Biochemist: The target is a flavoprotein domain-containing protein from unclassified Candidatus Hydrogenedentes.

Its sequence is: MRLVLGITGATGIASAISLMKRSPWPIWLIISRHGKIVLEKEECKYEELIKNAEKVFEDDDMAAPIASGSTPTLGMIILPCTTNTLAKVSNGIADSLITRAAHCHLKEKRKLVLCVRESPWSHIDFLNAAKVSSAGAVVMPLSIPYYFFRGRAPDTVTMSETFEVFADRVLQQFGDDNGRYWSDSK

The starting minibinder is: SRLLEEFRRFYEEYRDDEEMGEALVQFLQYYLPDFSNEQIIEIVAELMQADGDADAFVARFEEALRESQ

Co-folded model of the target and the binder:
């Protein structure tokens, strides 16, 4: 069973790359036009990203199997998720493959995780997040792991480690027992 | 209670941080591990509308917790 990964045009694509490298499940990947632009700005290579994907779909490919609720998946992740994508999914707008696949996951009651990146969030963003969470989605803001590294000196935490922690926490939503617990819970 | 004392400390640390909302999600995940994502997001949505000093923020938190149950 595979995960669907949607990449949209917000900062933090390195967490998506880390998630793909760490996923115990095959990844079906969709990258939006703006996601490709951000990927280039963050100096990530598209070829490096897609080599870890089982399948890659274009965001305008509405004939893809994941545009249908009958295509089985373990679930879907949008990482990073723009506030625009959050708004579309929260309000039933399915005008791209990413938003259509997300809509299918909600209506079929499959796990959908939205890793929203924005700073600061507007009140509208929080209302949209509350709405889509009440529809069954898991909203996980893409941010520094403020509480996972509690008690560590800040200069001992690498950017790579922060991306890995976030990715592992997302994978836990699908049942990956990867041992990423809060620092004082062991 | 310890939760309210920790929440007041959180508020004083993050009150001027533009990522306060994201940090608040993590605070609630850490201290309220049995709460669903929906409960946590709804509490954060309510609290990020709050105005006032630390006492007002703590009072709003207590009310949000009660309403979430």
């Amino acid at each position: 069973m595979r995960l669907v990964l949607g990449i949209t045009g917000a900062t933090g694509i390195a967490s998506a790359i880390s998630l793909m490298k760490r996923s115990p499940w095959p990844i079906w990947l969709i990258i939006s036009r703006h996601g490709k632009i951000v990927l280039e700005k963050e100096e990530c290579k598209y070829e490096e990203l897609i080599k870890n994907a089982e399948k890659v779909f274009e965001d305008d490919d509405m004939a893809a199997p994941i545009a249908s609720g009958s295509t089985p998946t373990l679930g879907m992740i949008i990482l990073p998720c723009t506030t625009n994508t959050l708004a579309k999914v929260s309000n039933g707008i399915a005008d791209s493959l990413i938003t259509r696949a997300a809509h299918c996951h909600l209506k079929e009651k499959r796990k959908l995780v939205l890793c929203v990146r924005e700073s600061p969030w507007s009140h509208i963003d929080f209302l949209n997040a509350a709405k889509v969470s009440s529809a069954g989605a898991v909203v996980m803001p893409l941010s520094i792991p403020y509480y996972f590294f509690r008690g560590r000196a800040p200069d001992t935490v690498t950017m790579s480690e922060t991306f890995e922690v976030f990715a592992d926490r997302v994978l836990q939503q699908f049942g990956d027992d990867n041992g990423r617990y809060w620092s004082d819970s062991k | 209670s310890r939760l309210l004392e920790e929440f007041r400390r959180f508020y004083e640390e993050y009150r001027d941080d533009e990522e306060m909302g994201e940090a608040l999600v993590q605070f609630l995940q850490y201290y309220l591990p049995d709460f669903s994502n929906e409960q946590i997001i709804e509490i954060v949505a309510e609290l990020m509308q709050a105005d006032g000093d630390a006492d007002a923020f703590v009072a709003r938190f207590e009310e949000a917790l009660r309403e979430s149950q």

Structural biologist: Every structure and binding outcome here is computed, and none is measured.

Biochemist: What does p.Glu38Asp do in the binder's third helix?

Structural biologist: It is predicted to impair binding severely. Glu38 rests against the target's Ser133 and Ser134, whereas with Asp38 the binder cannot be placed reliably. Aspartate holds its charge nearer the backbone and suits helices less well, and either might matter. The starting design remains the parent.

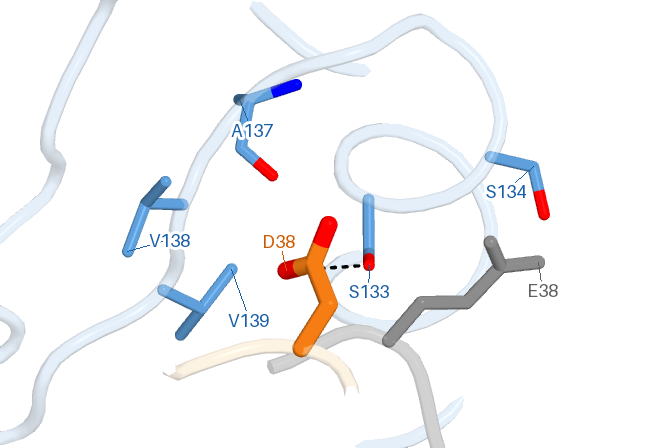
The p.Glu38Asp site near target Ser133 and Ser134, with the old side chain gray, the new one orange and target residues blue. These views use one predicted model apiece and draw its polar contacts as dashes; the text follows the consensus of the predictions, so the two can differ.

Biochemist: And p.Ala45Ile, along the same helix?

Structural biologist: This design is predicted to bind better and becomes the parent. Alanine meets only target Phe126, while isoleucine also reaches Leu127. The larger side chain probably covers this hydrophobic patch more fully, though contacts shift elsewhere too.

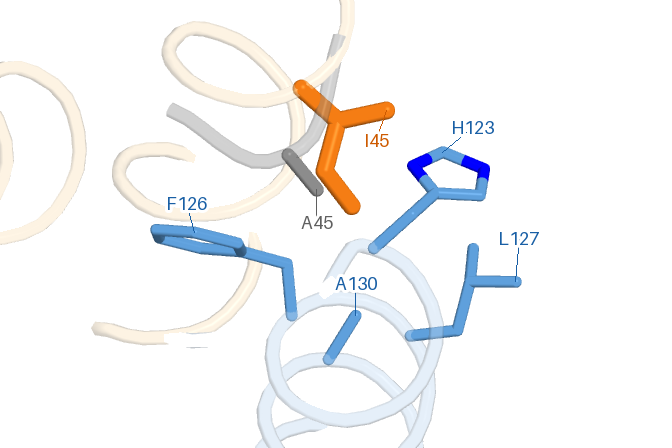
The p.Ala45Ile site with target His123, Phe126, Leu127 and Ala130.

Biochemist: What about p.Glu22Lys with p.Gln26Tyr, in the second helix?

Structural biologist: That is expected to be a far weaker binder. In the parent, Glu22 hydrogen-bonds to the target backbone at Trp121, and Gln26 does so at Pro141 and Ser143. The mutant has no dependable pose, so I cannot separate the charge reversal from the added bulk.

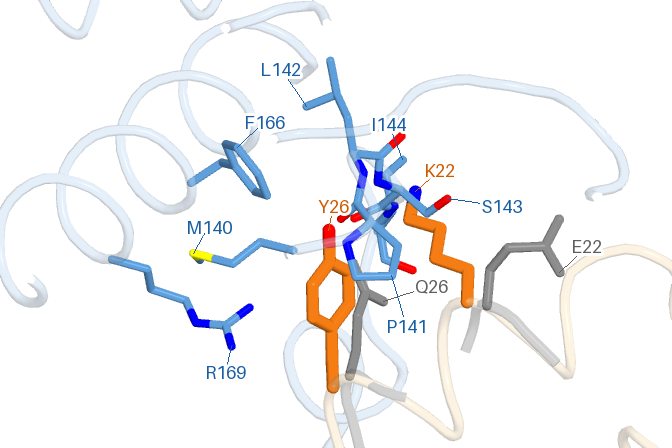
The p.Glu22Lys and p.Gln26Tyr mutations overlaid on the parent's pose, near target Pro141 and Ser143.

Biochemist: How do p.Glu6Asp and p.Tyr14Phe fare together in the first helix?

Structural biologist: Predicted binding is about the same, so the parent stays. Asp6 keeps the salt bridge to target Arg150, and Phe14 lies against target Tyr146 as the tyrosine does. Preserving the charge and the ring appears sufficient here.

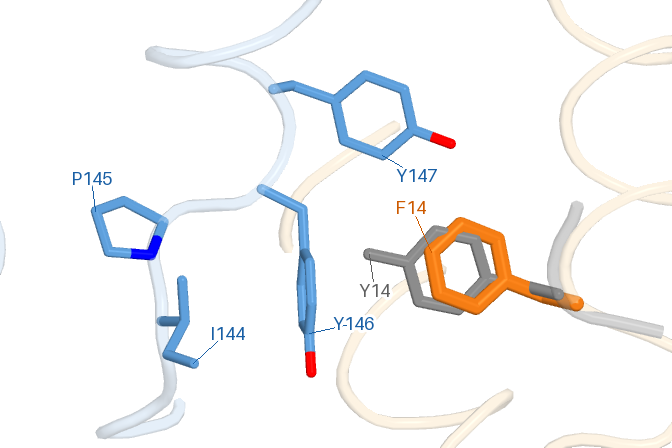
The p.Tyr14Phe site with target Pro145, Tyr146 and Tyr147.

Biochemist: What happens with p.Phe27Leu in the second helix?

Structural biologist: It is a much poorer predicted binder. Phe27 has no persistent target contact in this parent, and leucine only grazes target Tyr147, so direct contacts explain little. The ring may support the binder's own packing.

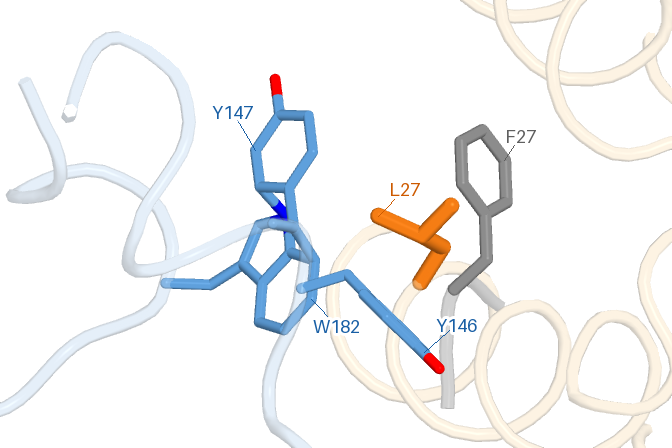
The p.Phe27Leu site with target Tyr146, Tyr147 and Trp182.

Biochemist: And p.Glu42Leu, in the third helix?

Structural biologist: It is predicted to bind worse. Glu42 makes no lasting contact, and leucine merely brushes target Ala130. It may leave a hydrophobic group exposed for little return, but the contacts give no clear cause.

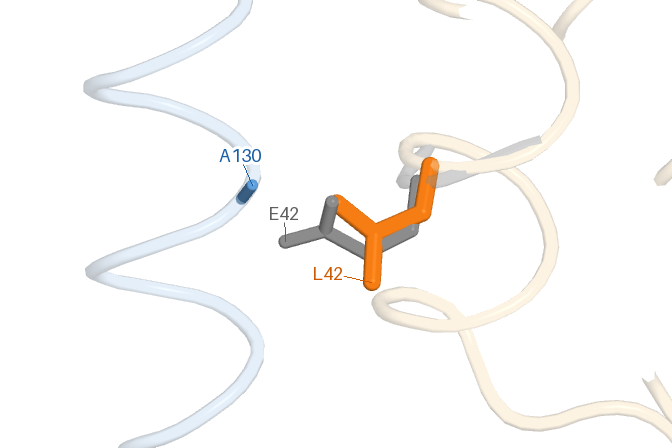
The p.Glu42Leu site beside target Ala130.

Biochemist: What comes of pairing p.Phe27Met with p.Gln29Arg in the second helix?

Structural biologist: By the model, this design is far less likely to bind. The parent's Gln29 hydrogen-bonds to the backbone of target Val139, while Phe27 has no stable partner on the target. No trustworthy complex emerges for the mutant, and either mutation could be responsible.

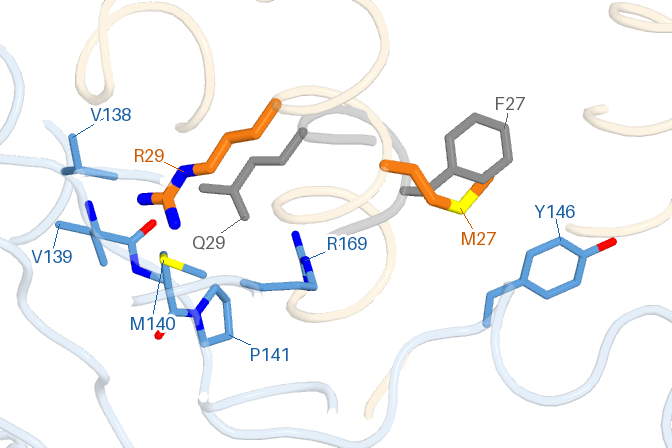
The p.Phe27Met and p.Gln29Arg mutations overlaid on the parent's pose, near target Val139, Tyr146 and Arg169.

Biochemist: How about p.Glu22Leu alone?

Structural biologist: It is predicted to bind much worse. Leucine still sits against target Trp121 and Pro141, but loses the Phe126 contact and the hydrogen bond to Trp121's backbone. The binder's Gln26 also changes hydrogen-bond partners. I infer that position 22 needs a polar tip as well as packing.

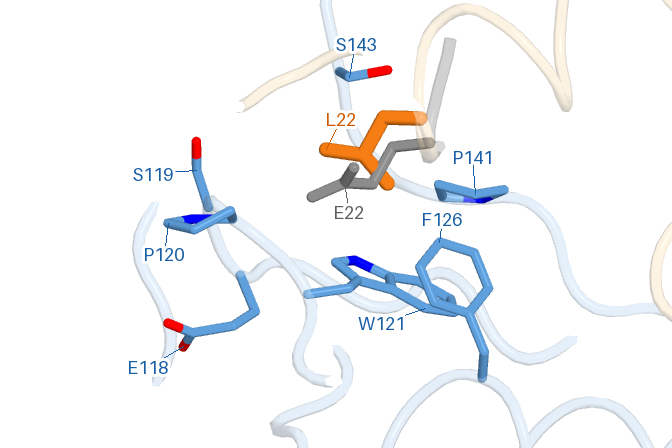
The p.Glu22Leu site with target Trp121, Phe126 and Pro141.

Biochemist: And p.Glu18Phe with p.Glu19Lys, in the loop between the first two helices?

Structural biologist: Together they are predicted to impair binding greatly. The parent's Glu18 skims target Ser119 and Pro120, and its Glu19 hydrogen-bonds to that serine. The mutant's placement is uncertain. Lysine might be repelled by nearby target Arg117, but neither mutation is isolated.

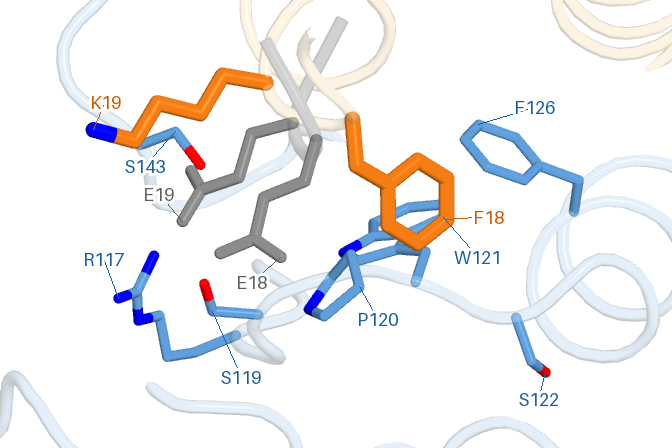
The p.Glu18Phe and p.Glu19Lys mutations overlaid on the parent's pose, near target Arg117, Ser119 and Pro120.

Biochemist: What do p.Ala23Phe and p.Gln26Leu do in the second helix?

Structural biologist: They are predicted to improve binding, and both join Ile45 in the new parent. Where Ala23 has no regular contact, phenylalanine lies along target Ser143, Ile144 and Pro145. Leu26 gives up glutamine's backbone hydrogen bonds and nestles against target Met140, Pro141, Ile144 and Phe148. Burying more hydrophobic surface is a plausible explanation, with credit going to the pair.

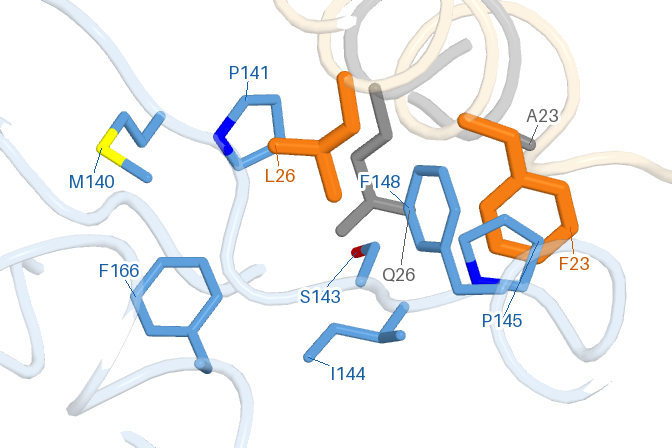
The p.Ala23Phe and p.Gln26Leu sites with target Met140, Pro141, Ile144, Pro145 and Phe148.

Biochemist: On that parent, what does p.Glu22Gln do?

Structural biologist: It leaves predicted binding essentially unchanged and is not kept. Glutamine still touches target Trp121 and Pro141, though no longer Phe126, and its hydrogen bond goes to the backbone of Glu118 instead of Trp121. Set beside leucine's result, this suggests hydrogen bonding matters more here than negative charge.

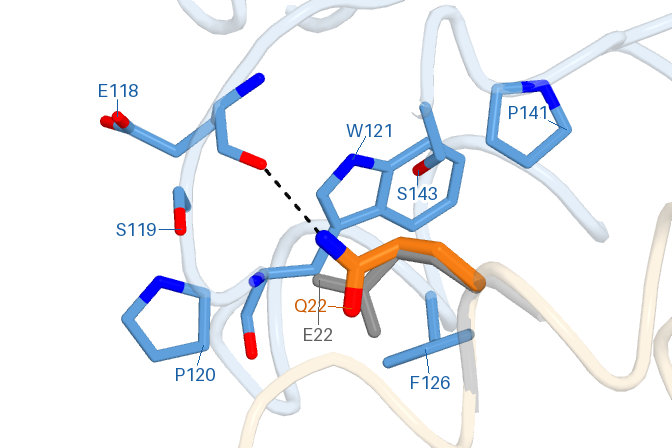
The p.Glu22Gln site with target Glu118, Trp121 and Pro141.

Biochemist: What about p.Phe7Met in the first helix with p.Met48Glu in the third?

Structural biologist: That design is expected to be a much weaker binder. Neither original residue consistently touches the target in the parent, and the mutant has no convincing pose, so contacts do not explain it. The binder's own fold may be disturbed.

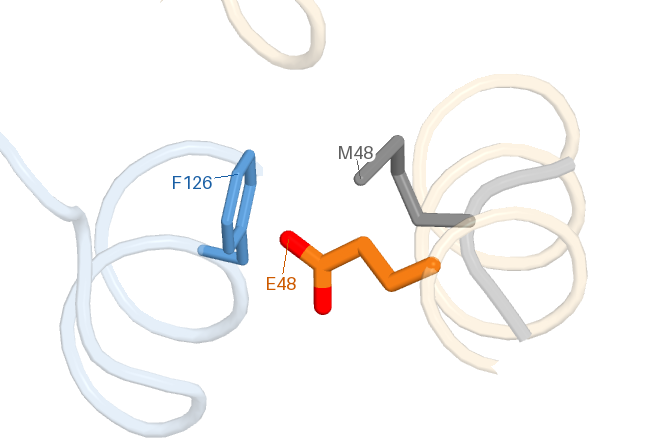
The p.Met48Glu site beside target Phe126.

Biochemist: And p.Arg9Glu, in the first helix?

Structural biologist: It is predicted to bind about as well as the parent, which stays. Arg9 sits close to the similarly charged target Arg150. Glutamate removes that pairing without forming a lasting contact, so the repulsion seems to cost little.

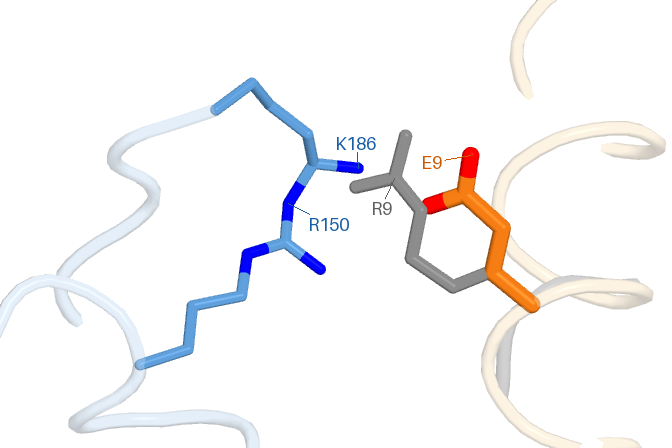
The p.Arg9Glu site with target Arg150 and Lys186.

Biochemist: How does p.Ile45Met fare in the third helix?

Structural biologist: It gives a far poorer predicted binder. Isoleucine covers target Phe126 and Leu127, whereas methionine leaves the complex without a reliable arrangement. Hydrophobicity alone seems insufficient: a compact, branched side chain may fit where a longer, flexible one does not.

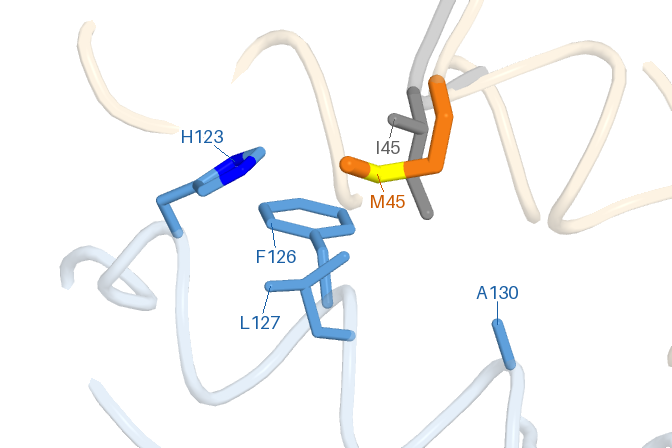
The p.Ile45Met mutation overlaid on the parent's pose, near target Phe126 and Leu127.

Biochemist: What if p.Arg9Glu and p.Glu22Gln are combined?

Structural biologist: The design is about as likely to bind, by the model, and is not carried forward. Glu9 again avoids the like-charge pairing without finding a partner. Gln22 bonds to the backbone of target Glu118 and touches Trp121, Pro141 and Ser143. The two mutations show no sign of reinforcing each other.

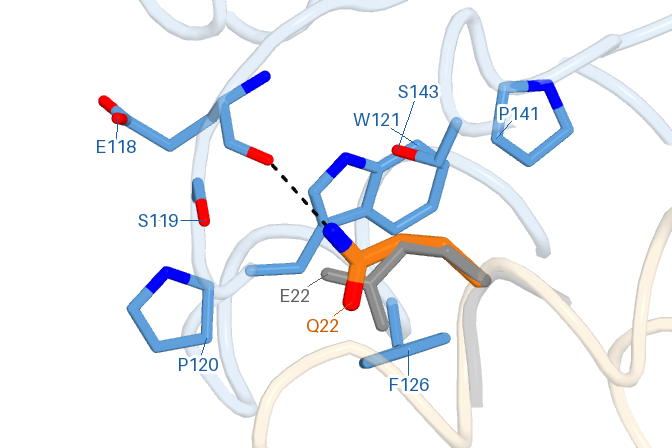
The p.Glu22Gln site with target Glu118, Trp121, Pro141 and Ser143.

Biochemist: And p.Arg9Glu with p.Glu38Leu?

Structural biologist: This is a comparable predicted binder, so the parent stands. Glu9 stays unengaged, while Leu38 keeps the contacts with target Ser133 and Ser134 and adds Ala130. Position 38 apparently needs no charge. Leucine and glutamate both favor helices, which may distinguish them from aspartate.

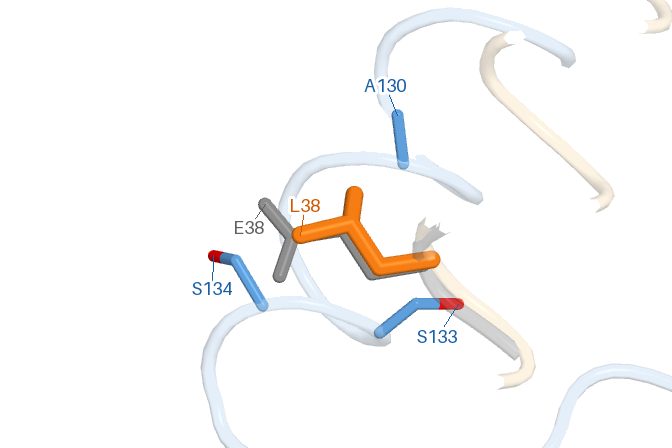
The p.Glu38Leu site with target Ala130, Ser133 and Ser134.

Biochemist: Which design is best overall?

Structural biologist: The one carrying p.Ala23Phe, p.Gln26Leu and p.Ala45Ile. It is predicted to bind far better than the start, with a confidently modelled interface.

Its sequence is: SRLLEEFRRFYEEYRDDEEMGEFLVLFLQYYLPDFSNEQIIEIVIELMQADGDADAFVARFEEALRESQ

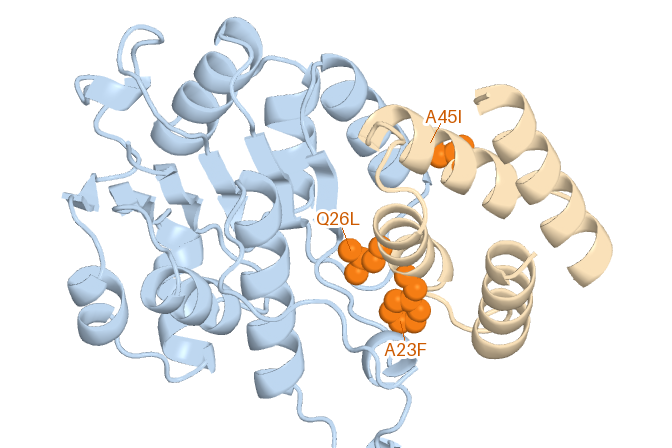
The whole final complex, with the target pale blue, the binder pale orange and the side chains from p.Ala23Phe, p.Gln26Leu and p.Ala45Ile as orange spheres.

Biochemist: So what does this target want from a binder?

Structural biologist: The predictions favor hydrophobic coverage of two patches. The binder's Phe23, Val25 and Leu26 cover the target stretch from Met140 to Phe148. Its Ile41, Val44 and Ile45 meet the target helix around Phe126, with isoleucine preferred at 45 over alanine or methionine. The binder's aromatic Tyr14, Phe27 and Tyr31 also gather around target Tyr147.

Among polar contacts, the predictions favor glutamate or glutamine at binder position 22, bonding to the target backbone. They also support keeping the acidic loop and Gln29, although that evidence comes from paired mutations. Binder position 9 accepts either charge, and position 38 accepts glutamate or leucine.

They argue against leucine at 22, 27 or 42, aspartate at 38 and methionine at 45. They also suggest caution with binder residues such as Phe7 and Met48, which may matter even without touching the target.